Interviewer: The target is a DUF3037 domain-containing protein from Burkholderiales: MTALPESSLRYDYAIVRVVPRVERGEFMNVGVIVLCGPANFLACSFEYNRDRLRALDPQLDMDMLDNSLNAFRSACVKGDNSNSRSLRNVFDFLVATRSAVLQVSPVHSGFSRQIDTVVESLMARFVRLP

The starting nanobody is: EVQLVESGGGLVQPGGSLRLSCAASGFTVKDYIMAWFRQAPGKEREGVSGIFSGAGSTYYADSVKGRFTISSDNAKNTVYLQMNSLRPEDTAVYYCARSNYGGLRLLLSSYFDYWGKGTLVTVSS

Folding the sequences together gives this model.
């Protein structure tokens, strides 16, 4: 008996960055956002080390940063809770984010047989240090 | 320190009701996805309901839709699960959990970073 083939789904992702001073071009990765339309999947995750961010910019307003990340997460959750046709629109809106402290990397693509593991994998690779 | 403390479990007859509470400290519940999971003897832990009150969004597993209601009181930093029309199949240890993810349909236990100790709900005659 042949098992059904496990489908490998294409996903798009971007890295969310804290950019304390846009003119200096310095940043730190603090999160990811992932879209997989075929799986009706939109999710994000954020994590940062306060000491590293303070070393990058001692004057960084951490409350403003946290509020910006919470707004990003809120938009992602609201989009995920809607029908699947709107997920691309939410993703495209979020990856175009330009705020006082946040920017998003170029969009990249990958493939996965287990889409629910992708966010953690990207966080481990691009956001967490050790 | 992040802590989650569940309460409100107990023994109840089929058709009865219970209200579970999850008191949170060390963070603000409205800024995170909060969820209830349950684990019956011999079964895997499963997601029951989730809430992201900052976005006004809720989610329910099909098995509990129409019977359970998740809510939060952000002033008390507490999440609730109102369980009505309880069935023997609802017997389980119920866990409160927090996720820093942005996606409610991701009620998979691996996405939750902090967990309470659980509160036992027994539905039996």
């Amino acid at each position: 008996m042949t098992a059904l083939p496990e489908s490998s789904l294409r996903y798009d992702y971007a890295i969310v960055r804290v950019v304390p001073r846009v003119e200096r071009g310095e940043f730190m990765n603090v999160g990811v956002i992932v879209l997989c339309g075929p799986a009706n999947f939109l999710a994000c995750s954020f994590e940062y080390n306060r000491d590293r961010l303070r070393a990058l910019d001692p004057q960084l307003d951490m409350d403003m940063l946290d509020n910006s990340l919470n707004a990003f997460r809120s938009a992602c959750v609201k989009g995920d809770n809607s029908n699947s046709r709107s997920l691309r629109n939410v993703f495209d809106f979020l990856v175009a984010t330009r705020s006082a402290v946040l920017q998003v990397s170029p969009v990249h693509s990958g493939f996965s047989r287990q889409i629910d593991t992708v966010v953690e994998s990207l966080m481990a690779r691009f956001v967490r240090l050790p | 320190e992040v802590q989650l403390v569940e309460s409100g479990g107990g023994l109840v007859q089929p058709g009865g009701s219970l209200r579970l509470s999850c008191a949170a400290s060390g963070f603000t519940v409205k800024d995170y996805i909060m969820a209830w999971f349950r684990q019956a003897p011999g079964k895997e832990r499963e997601g029951v309901s989730g809430i992201f009150s900052g976005a006004g969004s809720t989610y329910y597993a099909d098995s509990v839709k129409g019977r359970f209601t998740i809510s939060s009181d952000n002033a008390k930093n507490t999440v609730y699960l109102q369980m009505n029309s309880l069935r023997p199949e609802d017997t389980a240890v119920y866990y409160c959990a927090r996720s820093n993810y942005g996606g409610l349909r991701l009620l998979l236990s691996s996405y939750f970073d902090y967990w309470g100790k659980g509160t036992l709900v027994t539905v039996s005659s």

Where do they meet?

Designer: Across target strands spanning F41 to E47, helices carrying N70 to K78 and D116 to E120, and the loop around D80. The binder's CDR1 and CDR2 lie against the first of those helices, while CDR3 pairs with the backbone of target C44 and reaches D116. Numbering is sequential along each chain. All structures and outcomes here are computed, not measured.

Interviewer: What does L106->R do in CDR3?

Designer: It ranks higher and becomes the current lead. Leucine only packs against target F41. Arginine keeps that contact, hydrogen-bonds to the target's A39 backbone and forms a salt bridge with its D116. A positive charge probably suits this acidic neighbour.

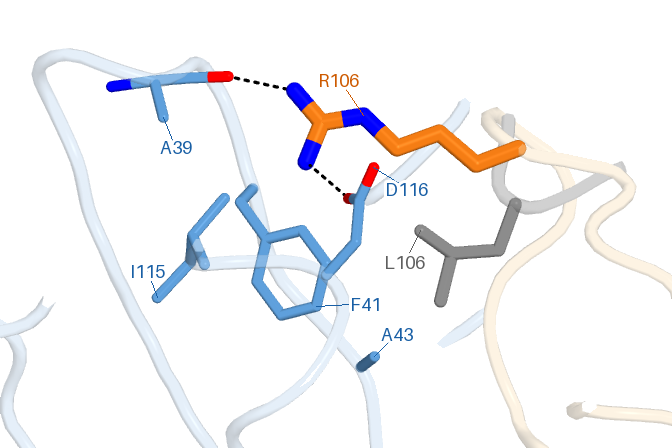
L106->R near target A39, F41 and D116, with the old side chain gray, the new one orange and target residues blue. Here and below, any dashes link polar atoms that lie close in one sampled model; a bond that most other predictions lack is treated as absent in the text.

Interviewer: And Y32->E in CDR1 together with R105->N?

Designer: That variant ranks far lower. In the lead, Y32 has no steady contact, while R105 makes a salt bridge and hydrogen bonds with target D80. Asparagine cannot supply that charge, but the variant has no reliable pose, and neither substitution can be blamed alone.

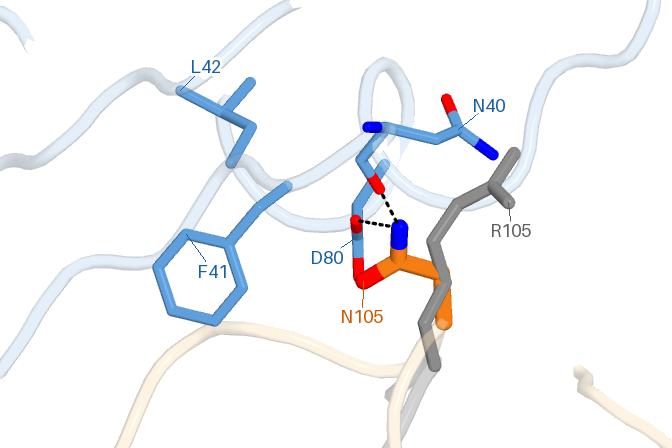
R105->N near target N40, F41 and D80.

Interviewer: How about Y101->P with R105->Y, both in CDR3?

Designer: The pair is predicted to be very damaging. Y101 ordinarily rests on target S45 and V119, and R105 holds D80. Proline constrains the backbone and tyrosine removes a charge. Either could matter, and no dependable binding arrangement emerges.

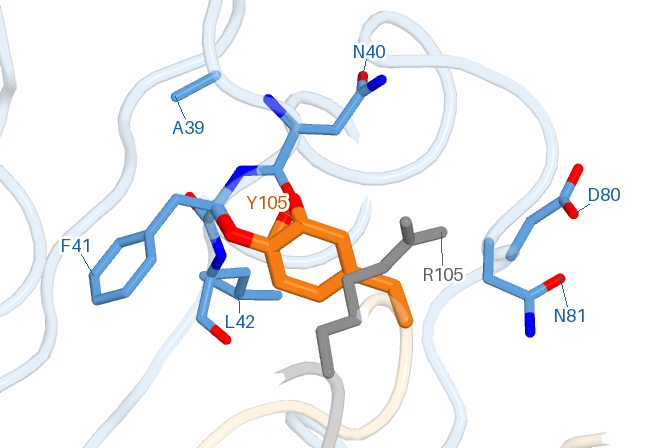
R105->Y near target F41, D80 and N81.

Interviewer: What about D31->Q in CDR1 with S57->T in CDR2?

Designer: This is predicted to bind better, and both substitutions join the lead. Q31 adds a hydrogen bond to target N70, which aspartate only leaned on. T57 packs against target V77, which serine merely grazed. Longer reach and an extra methyl group may each help, though their effects cannot be separated. Elsewhere, binder Y32 settles against target R73 and Y101 bonds to the E120 backbone, while R105 takes over the F41 contact from R106.

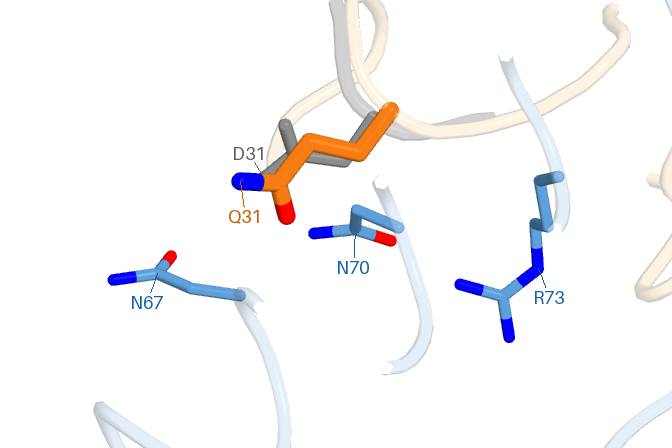
D31->Q near target N67, N70 and R73.

Interviewer: What happens with R105->M alone?

Designer: The variant is expected to be a weaker binder. Arginine now lies against target F41 and hydrogen-bonds to the A39 backbone, whereas methionine only brushes D80. A long chain without arginine's charged, hydrogen-bonding tip seems insufficient.

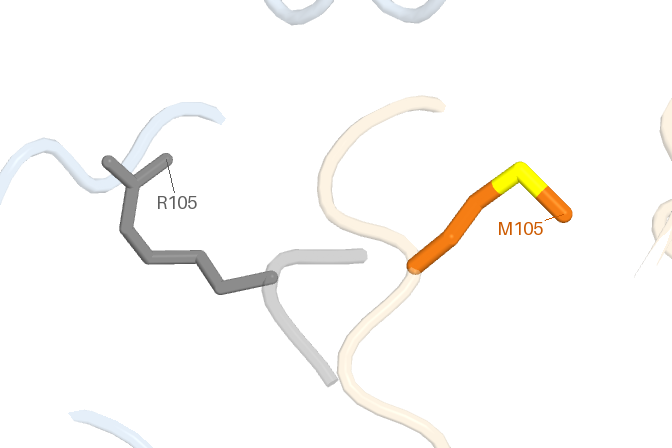
R105->M with the old binder laid onto the new pose, where no target residue is close enough to be drawn.

Interviewer: And Y32->Q?

Designer: It ranks lower. Tyrosine packs against target R73, while glutamine finds no stable partner. An aromatic face is a good surface for arginine, which may explain the preference. Several CDR3 contacts disappear too.

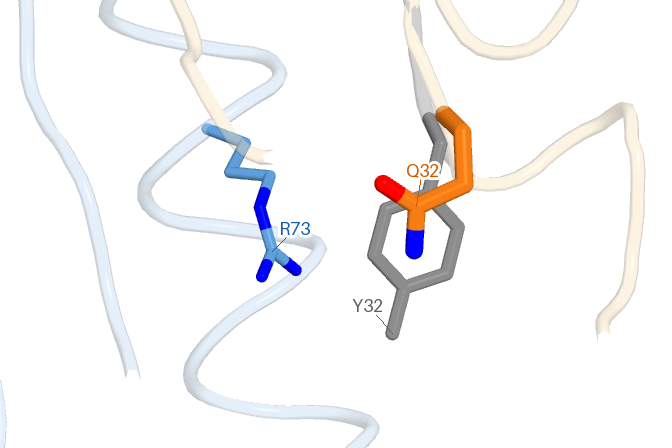
Y32->Q near target R73.

Interviewer: Suppose G54->R in CDR2 is combined with R105->Y?

Designer: Together they are predicted to be harmful. Where glycine had no lasting contact, R54 touches target N70 and S74 and bonds to the N70 backbone. Y105 keeps the F41 packing but loses the A39 hydrogen bond, and binder N100 and Y101 each lose a bond. The new contacts apparently don't compensate, though the responsible substitution is unclear.

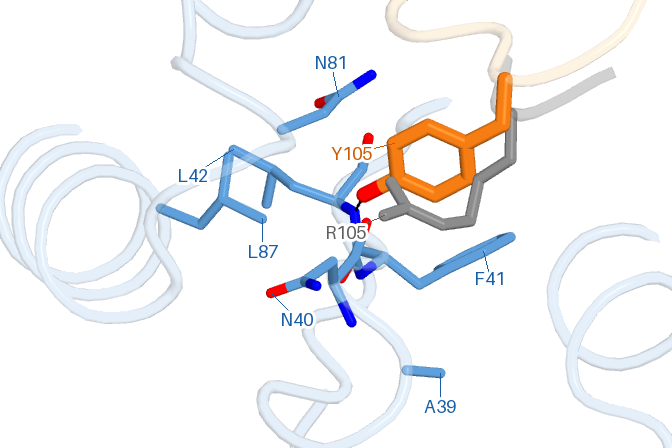
R105->Y near target A39, N40 and F41.

Interviewer: How does Q31->I fare?

Designer: It is predicted to bind worse. Isoleucine still packs on target N70, and its backbone bonds to R73, but glutamine's hydrogen bond to N70 is gone. A polar side chain probably suits this polar patch better.

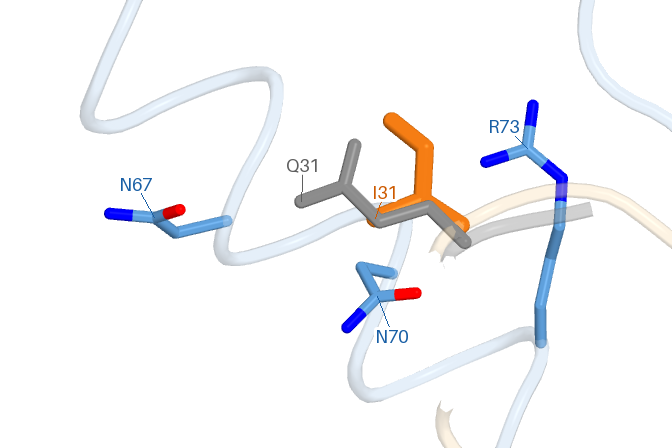
Q31->I near target N67, N70 and R73.

Interviewer: What about Y101->F?

Designer: That ranks below the lead. Phenylalanine stays against target S45 and V119 and touches E120, but loses the hydrogen bond to the E120 backbone. Binder N100 also loses its bond to target F46. The missing hydroxyl may matter for this particular ring, without being a general requirement.

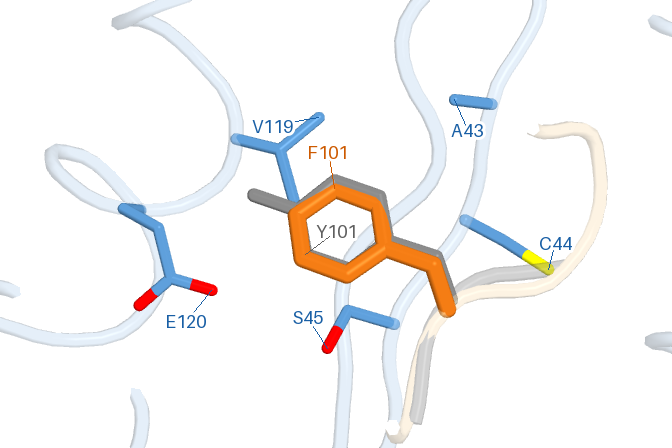
Y101->F near target S45, V119 and E120.

Interviewer: And the larger ring of Y101->W?

Designer: Weaker binding is expected. Tryptophan also covers target S45 and V119 without the E120 bond, so its extra bulk brings no new partner.

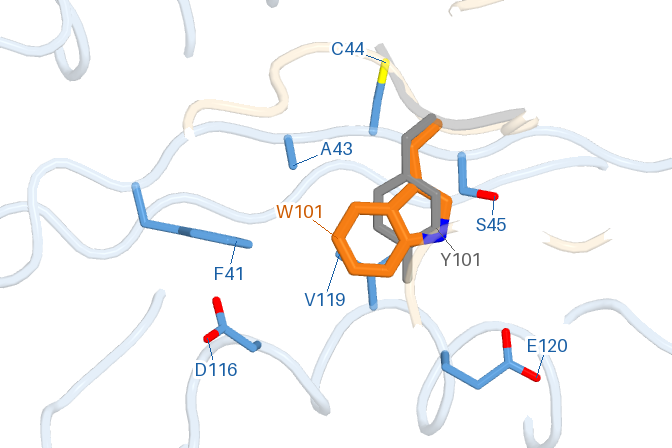
Y101->W near target S45, V119 and E120.

Interviewer: What does Y32->N do?

Designer: It is predicted to be damaging. Like glutamine, asparagine gives up the packing against target R73. Binder R105 finds new bonds to the target's V77 and G79 backbone, but other CDR3 contacts go. This again suggests that the ring is useful.

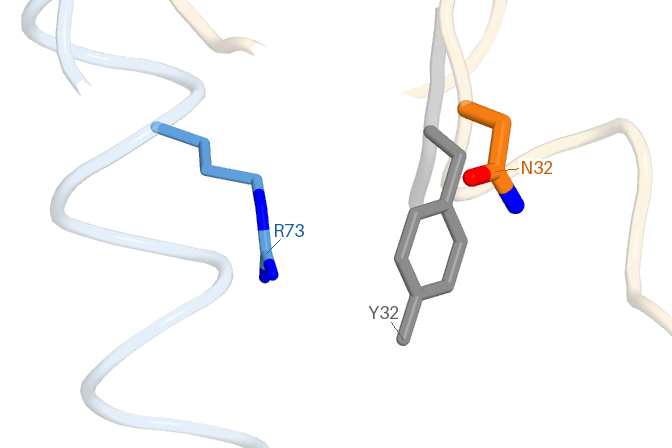
Y32->N near target R73.

Interviewer: And A55->M in CDR2?

Designer: The variant ranks lower. Alanine sits against target V77 and K78, while methionine touches S74 and K78. Binder Y101, R105 and Y111 each lose a contact, so the larger side chain may shift how the nanobody sits.

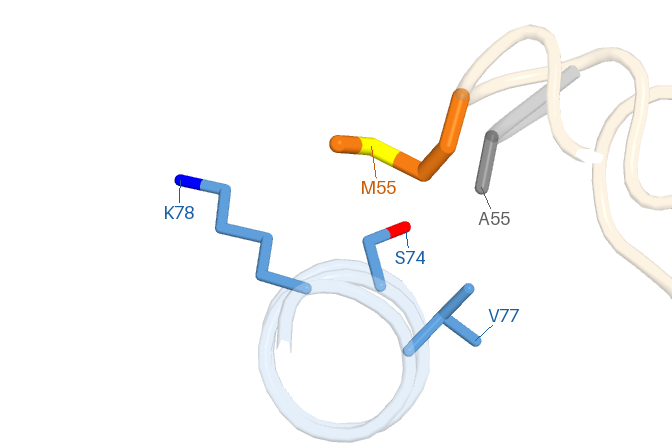
A55->M near target S74, V77 and K78.

Interviewer: What about G102->A in CDR3?

Designer: It is predicted to bind far worse. The backbone hydrogen bond with target C44 survives, but binder Q31, Y32 and A55 lose contacts along the target helix. Perhaps this spot needs glycine's small size or backbone freedom.

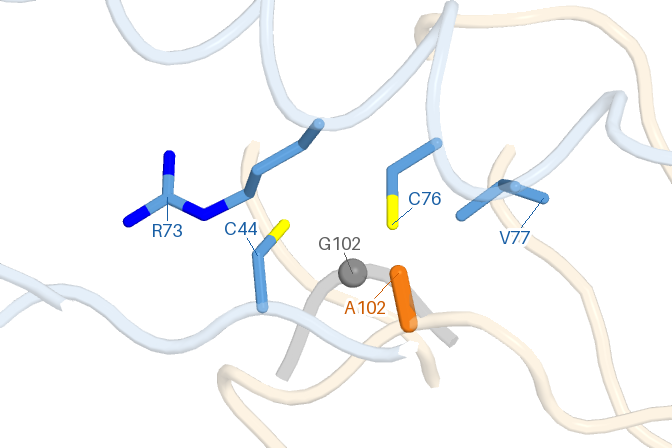
G102->A near target C44, R73 and V77.

Interviewer: And next door, G103->F?

Designer: This is predicted to be advantageous, and it becomes the lead. Glycine only skims the target, whereas phenylalanine packs against F41 and A43, plausibly covering available hydrophobic surface. The gain comes even though binder Q31 loses its N70 bond and R105 leaves F41.

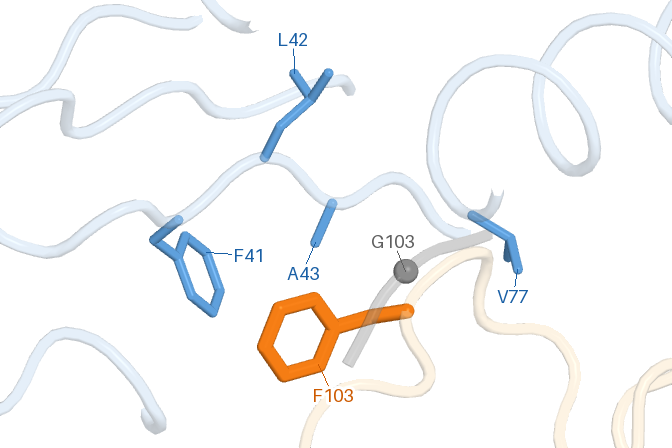
G103->F near target F41, A43 and V77.

Interviewer: How does G102->L do on that lead?

Designer: It ranks far lower. Leucine retains the backbone bond to target C44 and adds packing against C44 and R73, while binder N100 trades its R73 bond for bonds to S45. Those contacts alone don't explain so large a drop, but alanine's result also points to a need for glycine.

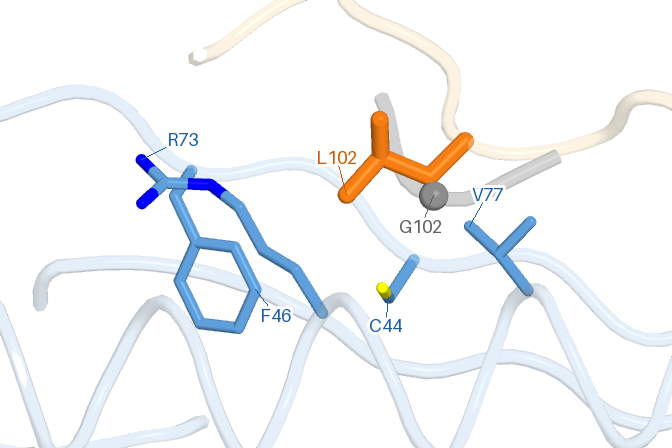
G102->L near target C44, F46 and R73.

Interviewer: And Y101->M?

Designer: It is predicted to be tolerated, ranking about the same, so the lead keeps tyrosine. Methionine holds on to target V119 without the S45 contact or the E120 bond, while binder F103 and R105 pick up contacts with D80. On this lead, neither the ring nor its hydroxyl appears essential. The contacts don't settle why methionine fares better than the other rings did on the earlier lead.

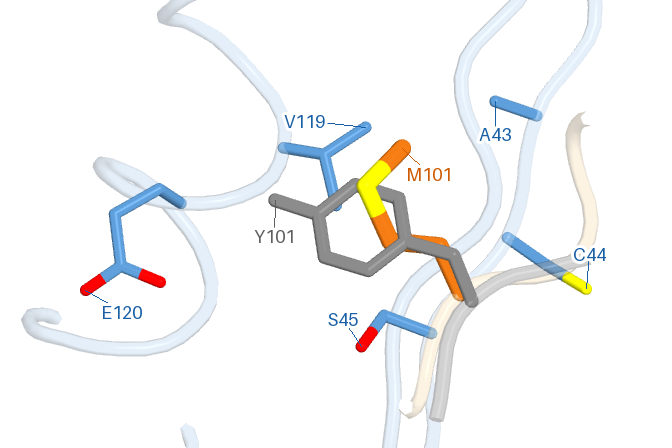
Y101->M near target S45, V119 and E120.

Interviewer: Which design comes out best overall?

Designer: The one carrying D31->Q, S57->T, G103->F and L106->R. It ranks far above the start, with a confidently predicted interface: EVQLVESGGGLVQPGGSLRLSCAASGFTVKQYIMAWFRQAPGKEREGVSGIFSGAGTTYYADSVKGRFTISSDNAKNTVYLQMNSLRPEDTAVYYCARSNYGFLRRLLSSYFDYWGKGTLVTVSS

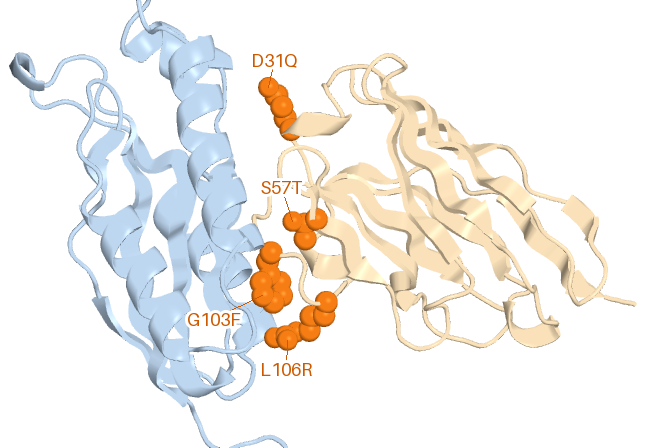
The whole final complex, with the target pale blue, the binder pale orange and side chains that differ from the start as orange spheres.

Interviewer: So what does this target want from a binder?

Designer: In CDR3, the predictions favor glycine at 102, paired with the target's C44 backbone, and phenylalanine at 103 over F41 and A43. They favor arginine at 106 for target D116, and at 105, where it ends up bonding to the N40 and G79 backbone. Position 101 covers target V119 with tyrosine or methionine.

Along the target helix, they favor tyrosine at 32 against R73 and a small residue at 55. Q31 and T57 are favored as a pair, although Q31 has no steady contact in the final model. Binder F52 and N100 also meet that helix, and L108 and Y111 meet D116, but no variant tests them.

The predictions argue most strongly against adding a side chain at 102. They also discourage amides at 32, isoleucine at 31, methionine at 55 or 105, and phenylalanine or tryptophan at 101.